# A nanobody interface on a Rhizobium N-acetyltransferase

A glutamine near the end of a helix marks this site on a Rhizobium N-acetyltransferase, where CDR1 and CDR3 of the starting nanobody converge.

Target sequence: MSTLPHQVPNDPKINSAKVVLIGEIKLHSLNFQDRRASMAVAIYDPALLGKGLGSEAIRLLLQHAFTELKLHRIGIRVLAYNERAIRAYQKCGFVVEGRERETAFVDGKWHDDLMMGLLSTEFLA

Starting binder: EVQLVESGGGLVQAGESLRLSCAASGSIADADQVGWYRQPPGKQREGVAAITSDGIKRYAESVKGRFAISKANAKNTVYLQMNSLRPEDTAVYYCKVIEDYGSYWGQGTQVTVSS

The two are predicted to dock like this:
């Protein structure tokens, strides 16, 4: 997806004379009756997640989801071995709610997903 | 796994201060988030303040400028300094730790602010 160097913003904090796409973040599976959605995050360069760029974008989407869309709950699924992402979500206040055994086939192996959630009343902007 | 015990609550008059403590049975130095939550009478539990493993502090809008969270890693203790207390701060206050793919809550301490 991303060709280096390329910063195309889904993320309003990216500003460069040469734009590089670093990732995307979105809500999906929206259910306005139950006031919930799922969040998906893809950071195309994993080193950038550890530098806080992904965390800032996550927090902006959460702010939008809770204040403008009036959602009550955001869920996310993450490969259980992806410790960097899990820690970034936990820093935002997500908690692990469950584990789906062998739900993903990656590089010739079956891997678990963690299911994580965050409630609007728990989010601190 | 980690046990959390809150203390320091009580009955105070509006405008007064309290300091809450949360003692952990194990290390909290590397916890991704440690924080304080509260449940006002008849309402949902809500976030008050949190501190991340990299030291970023965040607060609910209703308490900014009045409350201060801090962490003493050597004592495995989290504090909440609550100044300029208001009747709407009346709640059971809970400590929460998020780490190692889990979250842990204390049993809570009551804070009652009379007008």
């Amino acid at each position: 997806m991303s060709t280096l160097p390329h910063q195309v913003p889904n993320d309003p904090k990216i500003n460069s004379a040469k734009v590089v796409l670093i990732g995307e973040i979105k809500l999906h599976s929206l259910n306005f009756q139950d006031r919930r959605a799922s969040m998906a995050v893809a950071i195309y360069d994993p080193a950038l997640l550890g530098k806080g760029l992904g965390s800032e974008a996550i927090r902006l989407l959460l702010q939008h989801a809770f204040t403008e869309l009036k959602l009550h709950r955001i869920g996310i699924r993450v490969l259980a071995y992806n410790e960097r992402a899990i820690r970034a979500y936990q820093k935002c206040g997500f908690v692990v709610e469950g584990r789906e055994r062998e739900t993903a086939f990656v590089d010739g192996k079956w891997h678990d997903d963690l299911m994580m959630g965050l409630l609007s009343t728990e989010f601190l902007a | 796994e980690v046990q959390l015990v809150e203390s320091g609550g009580g009955l105070v008059q509006a405008g007064e201060s309290l300091r809450l403590s949360c003692a952990a049975s194990g290390s909290i130095a590397d916890a991704d988030q440690v924080g304080w939550y509260r449940q006002p009478p008849g309402k949902q539990r809500e976030g008050v303040a949190a501190i991340t493993s990299d030291g970023i502090k965040r607060y609910a809008e209703s308490v900014k400028g009045r409350f201060a969270i801090s962490k003493a890693n050597a004592k495995n203790t989290v504090y909440l300094q609550m100044n300029s207390l208001r009747p709407e701060d009346t709640a059971v206050y809970y400590c929460k730790v998020i780490e190692d793919y889990g979250s842990y809550w204390g049993q809570g301490t009551q804070v009652t602010v009379s007008s």

All structures here are models, and the effects on binding are computed from them rather than measured. Numbering is sequential along each chain and follows no antibody scheme.

Initially, binder Asp32 hydrogen-bonds to that glutamine, Gln90, and forms a salt bridge with target Arg87. CDR3 covers target Ile86, Val95 and Leu114, while the framework meets target Thr121 and Glu122. All mutations are in the binder, and each variant is made from, and compared with, the best design so far.

## CDR2 beside target Arg59 and Leu124

The first variant combines p.Gln33Tyr and p.Arg58Glu. Gln33 in CDR1 hydrogen-bonds to the backbone of target Lys91, and Arg58 in CDR2 rests against target Leu124 and the similarly charged Arg59. The variant loses heavily on predicted affinity. No reliable pose emerges, so the contacts cannot explain why a seemingly favorable charge reversal fares so poorly in this pairing.

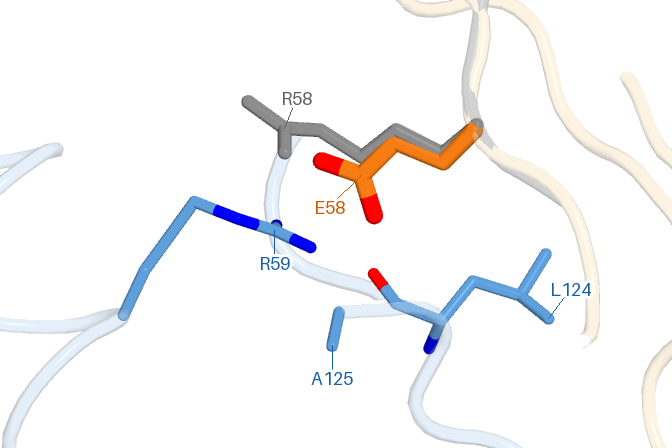
The p.Arg58Glu mutation is overlaid on the earlier pose near target Arg59, Leu124 and Ala125, with the old side chain gray, the new one orange and target residues blue. The close-ups each come from a single predicted structure, whose polar contacts are dashed; the description keeps to bonds found in a majority of the models.

The mutations p.Asp54Asn and p.Arg58Lys neutralize a CDR2 aspartate that grazes target Lys91 and exchange the basic side chain beside target Arg59. Here they sharply lower predicted binding. The binder cannot be placed with confidence, which suggests that at least one of these conservative changes removes something useful.

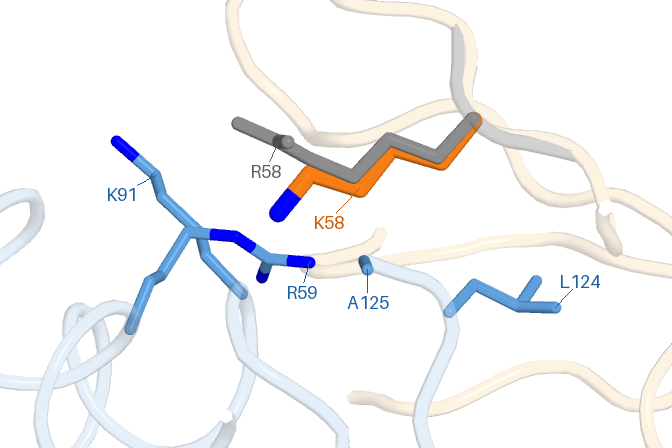
The p.Arg58Lys mutation is overlaid on the earlier pose near target Arg59, Lys91, Leu124 and Ala125.

Next, p.Arg58Phe replaces the same arginine, while p.Asp100Arg alters a CDR3 residue that skims target Gln90. The modelled interface is plausibly as stable as before. Phe58 lies against target Arg59, Leu124 and Ala125, and Arg100 forms a salt bridge with target Glu83. These gains may be offset as Asp32 loses its hydrogen bond to target Gln90 and Tyr101 leaves target Leu114.

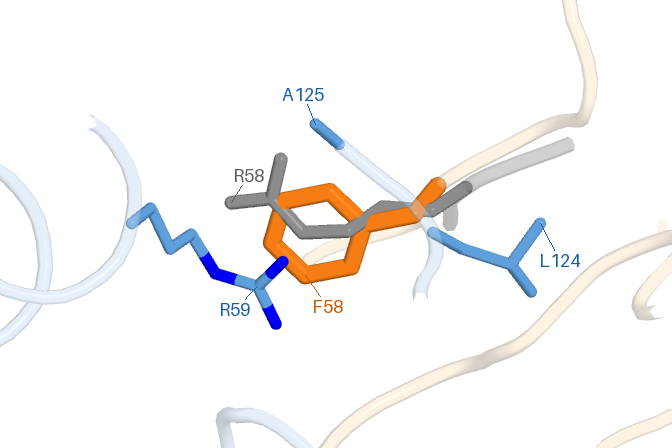
The p.Arg58Phe mutation appears with target Arg59, Leu124 and Ala125.

Through p.Arg58Asn and p.Tyr101Leu, the binder gives up both that arginine and the CDR3 ring covering target Ile86 and Leu114. Its predicted affinity falls steeply. Smaller side chains may cover both patches less well, although no dependable pose supports this reading. The starting design remains the best so far.

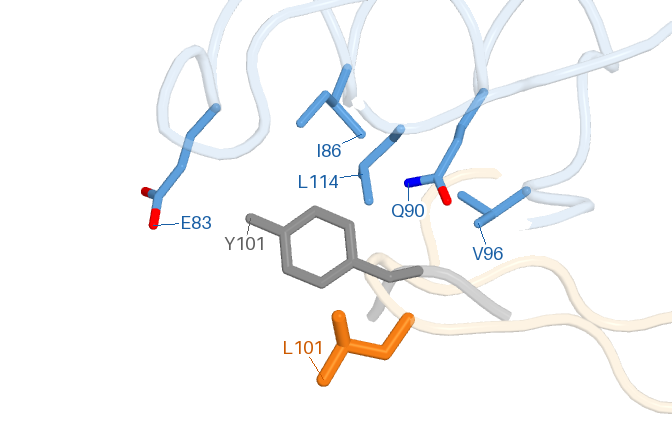
The p.Tyr101Leu mutation is overlaid on the earlier pose near target Glu83, Ile86, Gln90, Val96 and Leu114.

## CDR1 and CDR2 around target Lys91

The pair p.Gln33Ser and p.Thr52Asp replaces the glutamine bonded to the backbone of target Lys91 and a CDR2 threonine that scarcely reaches that lysine. Following these mutations, the complex is predicted to be more stable, and both are kept. Ser33 only brushes target Gln90, whereas Asp52 settles against the lysine. Charge complementarity is a likely reason, though neither mutation is tested alone.

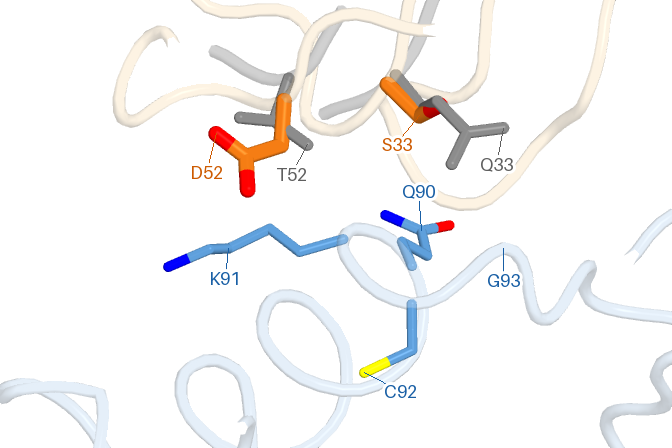
The p.Gln33Ser and p.Thr52Asp mutations appear with target Gln90, Lys91, Cys92 and Gly93.

Changing these residues beside target Gln90 and Lys91 again, with p.Ser33Gly and p.Asp52Phe, is predicted to reduce affinity greatly. The pose is uncertain. Glycine may loosen CDR1, and phenylalanine would offer the lysine bulk in place of an opposite charge.

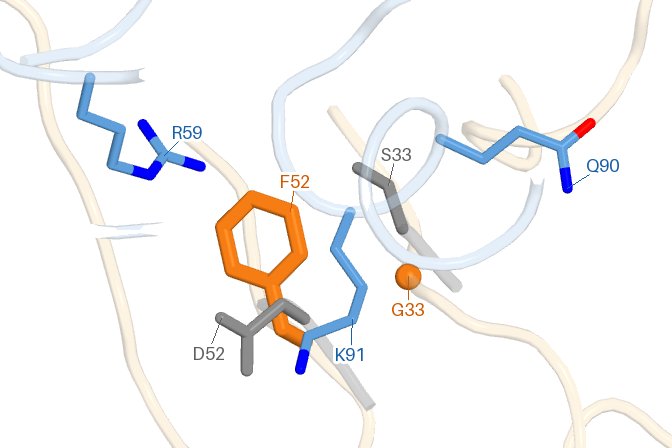
The p.Asp52Phe and p.Ser33Gly mutations are overlaid on the earlier pose near target Arg59, Gln90 and Lys91.

On its own, p.Ser33Leu enlarges the residue that brushes target Gln90. The variant wins on predicted affinity and becomes the best design so far. Leu33 makes only glancing contact with target Gln90, Lys91 and Gly93, which hardly explains the gain. It may fill space at the helix end or steady the binder's loops.

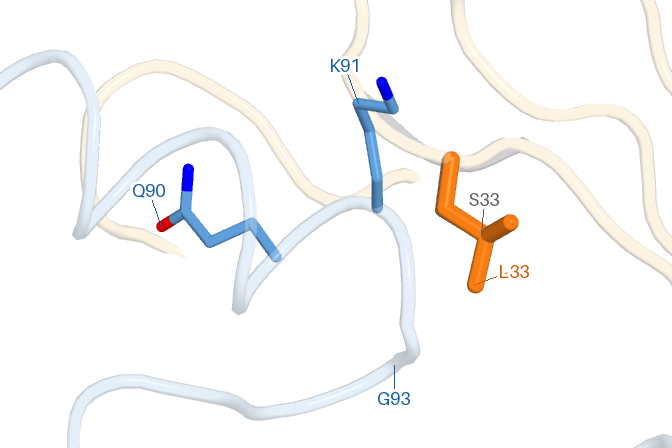
The p.Ser33Leu mutation appears with target Gln90, Lys91 and Gly93.

The mutation p.Leu33Gly removes that lightly touching side chain, while p.Lys96Arg changes the CDR3 partner in a salt bridge with target Glu122. Together they lower computed binding. Arg96 keeps the bridge, but Asp32 loses its packing on target Arg87 and its hydrogen bond to target Gln90, and Arg58 leaves target Leu124. This is consistent with leucine supporting its neighbor, although the arginine may contribute to the loss.

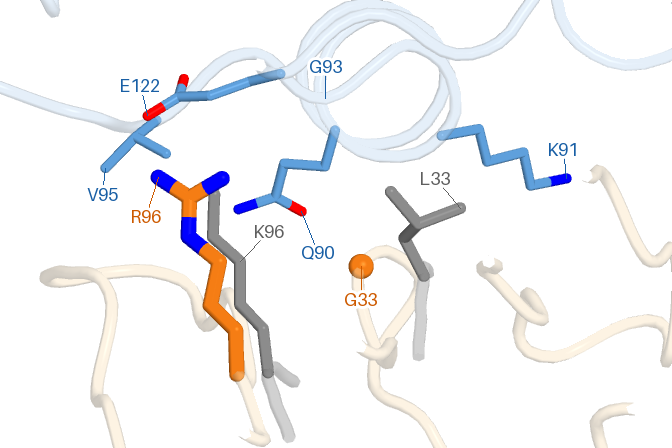
The p.Lys96Arg and p.Leu33Gly mutations appear with target Gln90, Lys91, Gly93, Val95 and Glu122.

With p.Asp52Thr and p.Arg58Asn, the residue against target Lys91 reverts to threonine and the one against target Arg59 and Leu124 shortens. The modelled interface is plausibly far less stable. No convincing pose is found, and either the lost negative charge or the lost reach could be responsible.

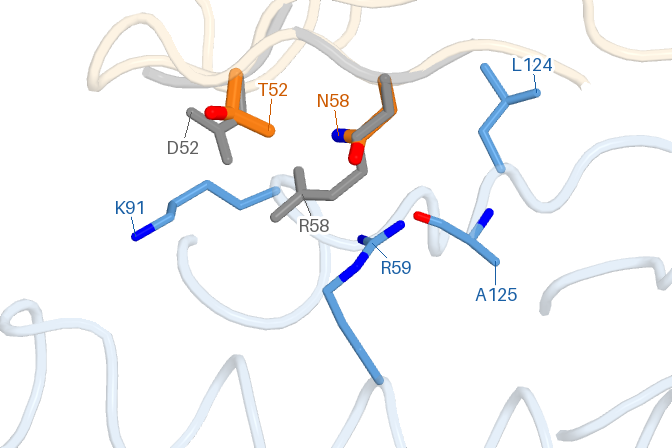
The p.Arg58Asn and p.Asp52Thr mutations are overlaid on the earlier pose near target Arg59, Lys91, Leu124 and Ala125.

## The flanks at target Ile86 and Leu124

In the best design so far, Tyr101 lies against target Ile86 and makes a backbone hydrogen bond to target Gln90. When p.Tyr101Lys modifies the binder, its predicted affinity holds steady. Lys101 finds no lasting contact, so the ring appears dispensable in this setting. The mutation is not carried forward.

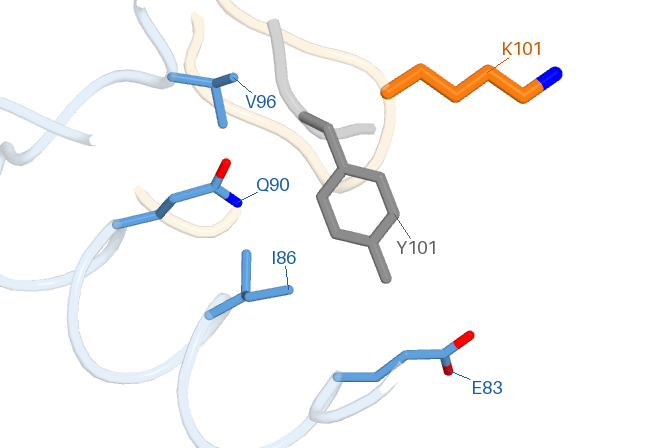
The p.Tyr101Lys mutation appears with target Glu83, Ile86, Gln90 and Val96.

The pair p.Asp52Gly and p.Arg58Tyr removes the side chain against target Lys91 and replaces the arginine against target Arg59 and Leu124. The resulting complex is predicted to be much less stable, and its geometry is unresolved. Since an earlier variant tolerates phenylalanine at position 58, suspicion falls on Gly52, though the tyrosine hydroxyl could also matter.

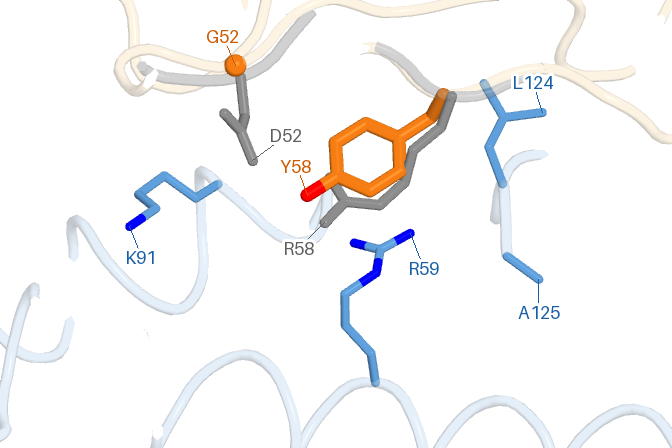
The p.Arg58Tyr and p.Asp52Gly mutations are overlaid on the earlier pose near target Arg59, Lys91, Leu124 and Ala125.

Binder Tyr59 in CDR2 and Asp100 only just reach target Leu124 and Gln90, respectively. Combining p.Tyr59Met with p.Asp100Gln is predicted to preserve affinity, and neither is retained. Met59 stays peripheral, Gln100 hydrogen-bonds to target Glu83, and the Glu99 backbone bonds to target Gln90. Tyr101 meanwhile releases target Ile86 and Gln90, suggesting an even exchange within CDR3.

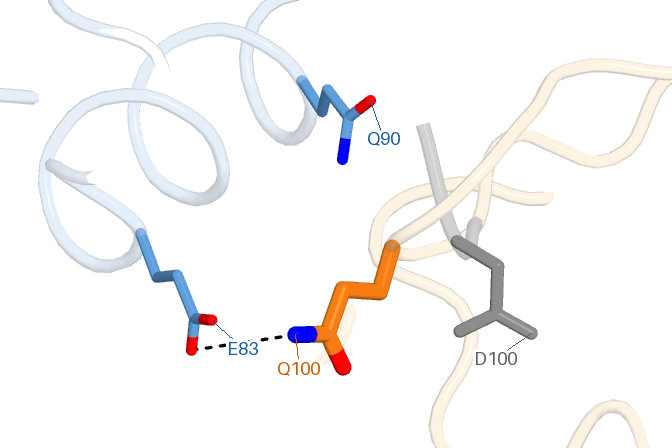
The p.Asp100Gln mutation appears with target Glu83 and Gln90.

## The target helix and its neighboring strand

The mutations p.Ile98Leu and p.Ser103Glu alter CDR3 residues resting on target Val95, with Ile98 also against target Gln90 and Gly93. The variant loses by a wide margin on predicted affinity. Leu98 lies instead against target Arg87, Gln90 and Lys91, while Glu103 makes only faint contact. Asp32 releases target Gln90, and framework Tyr37 leaves target Glu122. Altered branching, a charge beside the nonpolar valine, or both may unseat the binder.

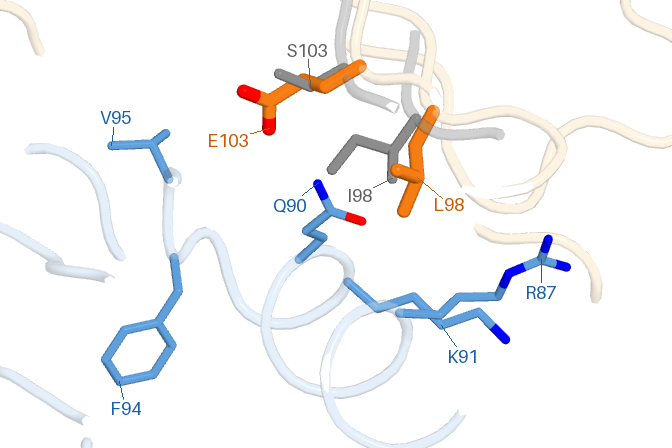
The p.Ile98Leu and p.Ser103Glu mutations appear with target Arg87, Gln90, Lys91, Phe94 and Val95, with the old binder overlaid on the new pose.

In CDR2, p.Ser53Glu replaces a serine that grazes target Lys91. Here the mutation greatly lowers predicted binding. Glu53 forms a salt bridge with the lysine, but the pose shifts, and Asp32 loses its packing on target Arg87 and Gln90 and its hydrogen bond to the latter. The bridge and other new contacts apparently cannot repay this disruption.

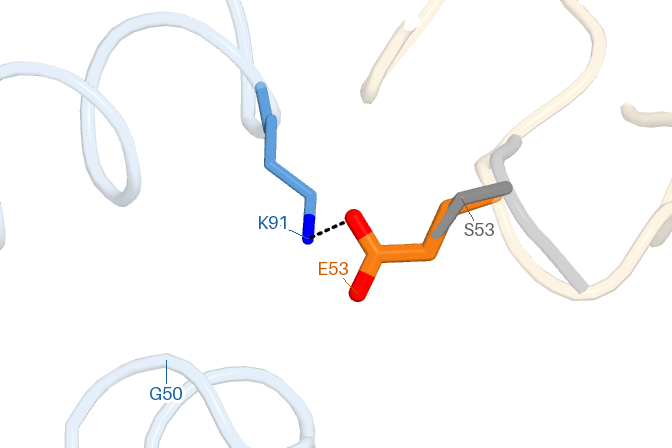
The p.Ser53Glu mutation appears with target Gly50 and Lys91, with the old binder overlaid on the new pose.

Together, p.Asp32Gly and p.Asp52Ser remove the carboxylate bonded to target Arg87 and Gln90 and the one against target Lys91. The modelled interface is plausibly less stable. Gly32 hardly reaches the helix, while Ser52 still meets the lysine but offers no charge. A new salt bridge from Asp100 to target Arg87 seems insufficient compensation.

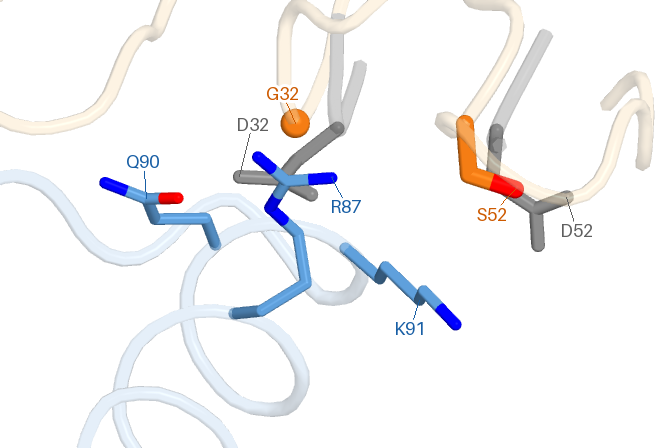
The p.Asp32Gly and p.Asp52Ser mutations appear with target Arg87, Gln90 and Lys91.

Through p.Ser53Arg and p.Ile98Pro, the binder changes both at the fringe of target Lys91 and over target Gln90, Gly93 and Val95. Its predicted affinity falls. Arg53 presses against the similarly charged target Arg87, and Pro98 retains only a slight touch on target Gln90. Repulsion and lost nonpolar packing probably outweigh a new backbone hydrogen bond between Gly102 and target Val96.

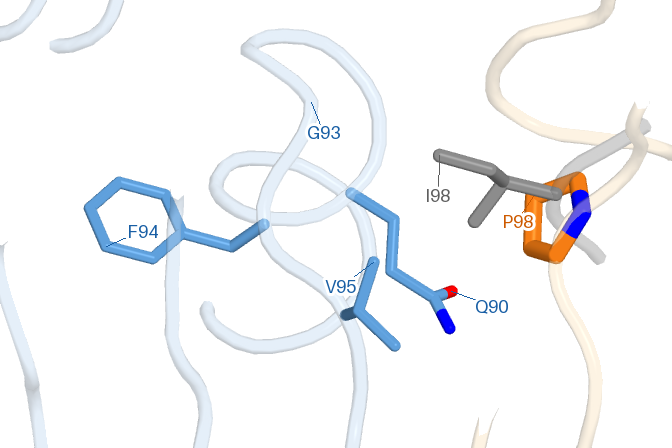
The p.Ile98Pro mutation appears with target Gln90, Gly93, Phe94 and Val95.

## Loop backbones near target Arg87 and Gln90

Binder Asp30 in CDR1 hydrogen-bonds through its backbone to target Arg87. Following p.Asp30Val, the complex is predicted to be about equally stable, and the aspartate stays. Val30 has no persistent contact, implying that this bond contributes little.

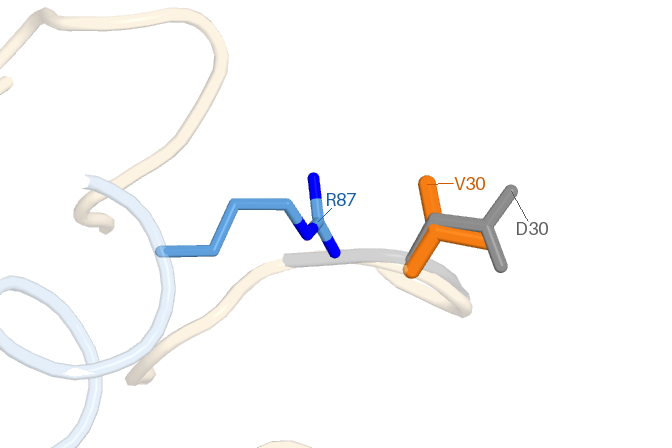
The p.Asp30Val mutation appears with target Arg87.

Binder Glu99 and Asp100 both skim target Gln90. Replacing them through p.Glu99Ile and p.Asp100Gly is predicted to enhance affinity, and both mutations are kept. Ile99 has no stable target contact, while the Gly100 backbone takes over from Tyr101 in bonding to target Gln90. Glycine may permit a more comfortable turn, but the isoleucine or the removal of adjacent negative charges could matter as much.

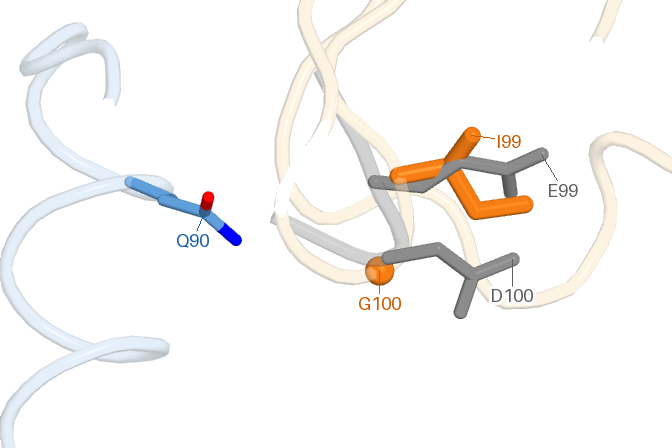
The p.Asp100Gly and p.Glu99Ile mutations appear with target Gln90.

The pair p.Asp52Asn and p.Gly100Tyr neutralizes the residue against target Lys91 and enlarges the one bonded to target Gln90. The variant loses on predicted affinity. Asn52 retains only marginal contact, and Tyr100 does not keep the backbone bond. Weaker electrostatic attraction and a more restricted turn are both plausible causes.

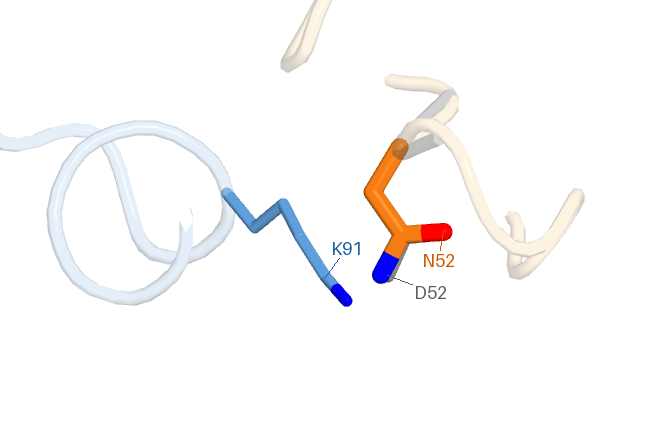
The p.Asp52Asn mutation appears with target Lys91.

## The interface as a whole

The best design overall carries p.Gln33Leu, p.Thr52Asp, p.Glu99Ile and p.Asp100Gly. Its interface is modelled with confidence, and it is predicted to bind far better than the starting nanobody.

Final binder: EVQLVESGGGLVQAGESLRLSCAASGSIADADLVGWYRQPPGKQREGVAAIDSDGIKRYAESVKGRFAISKANAKNTVYLQMNSLRPEDTAVYYCKVIIGYGSYWGQGTQVTVSS

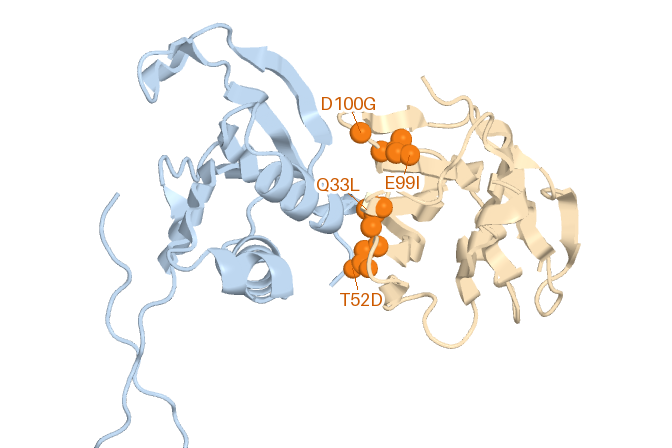
The final complex shows the target in pale blue and the binder in pale orange, with side chains that differ from the start as orange spheres.

The predictions favor short acidic side chains facing the basic residues of the target helix: binder Asp32 at target Arg87 and Gln90, and binder Asp52 and Asp54 at target Lys91, where Asp54 forms a salt bridge. They also favor leucine at binder position 33, Ile98 and the small Ser103 over target Val95, and the uncharged Ile99 and Gly100 in CDR3. Of the retained mutations, only the leucine is tested in isolation.

Around this center, the best model keeps the framework backbone at Arg45 and Gly47 bonded to target Thr121, with binder Tyr37, Lys96 and Trp105 around target Glu122. Binder position 58 seems to need a large side chain against target Arg59 and Leu124. Arginine serves despite its charge, and only the variant with phenylalanine matches it, although every replacement comes with a second mutation. Binder positions 30, 59 and 101 show some tolerance.

The predictions argue against glycine at binder position 33, against losing the acids at 32 and 52, and against long charged side chains at 53 or disturbance of the packing at 98 and 103. On this target, a new salt bridge is not expected to help if it comes at the cost of the hold that binder Asp32 has on the helix.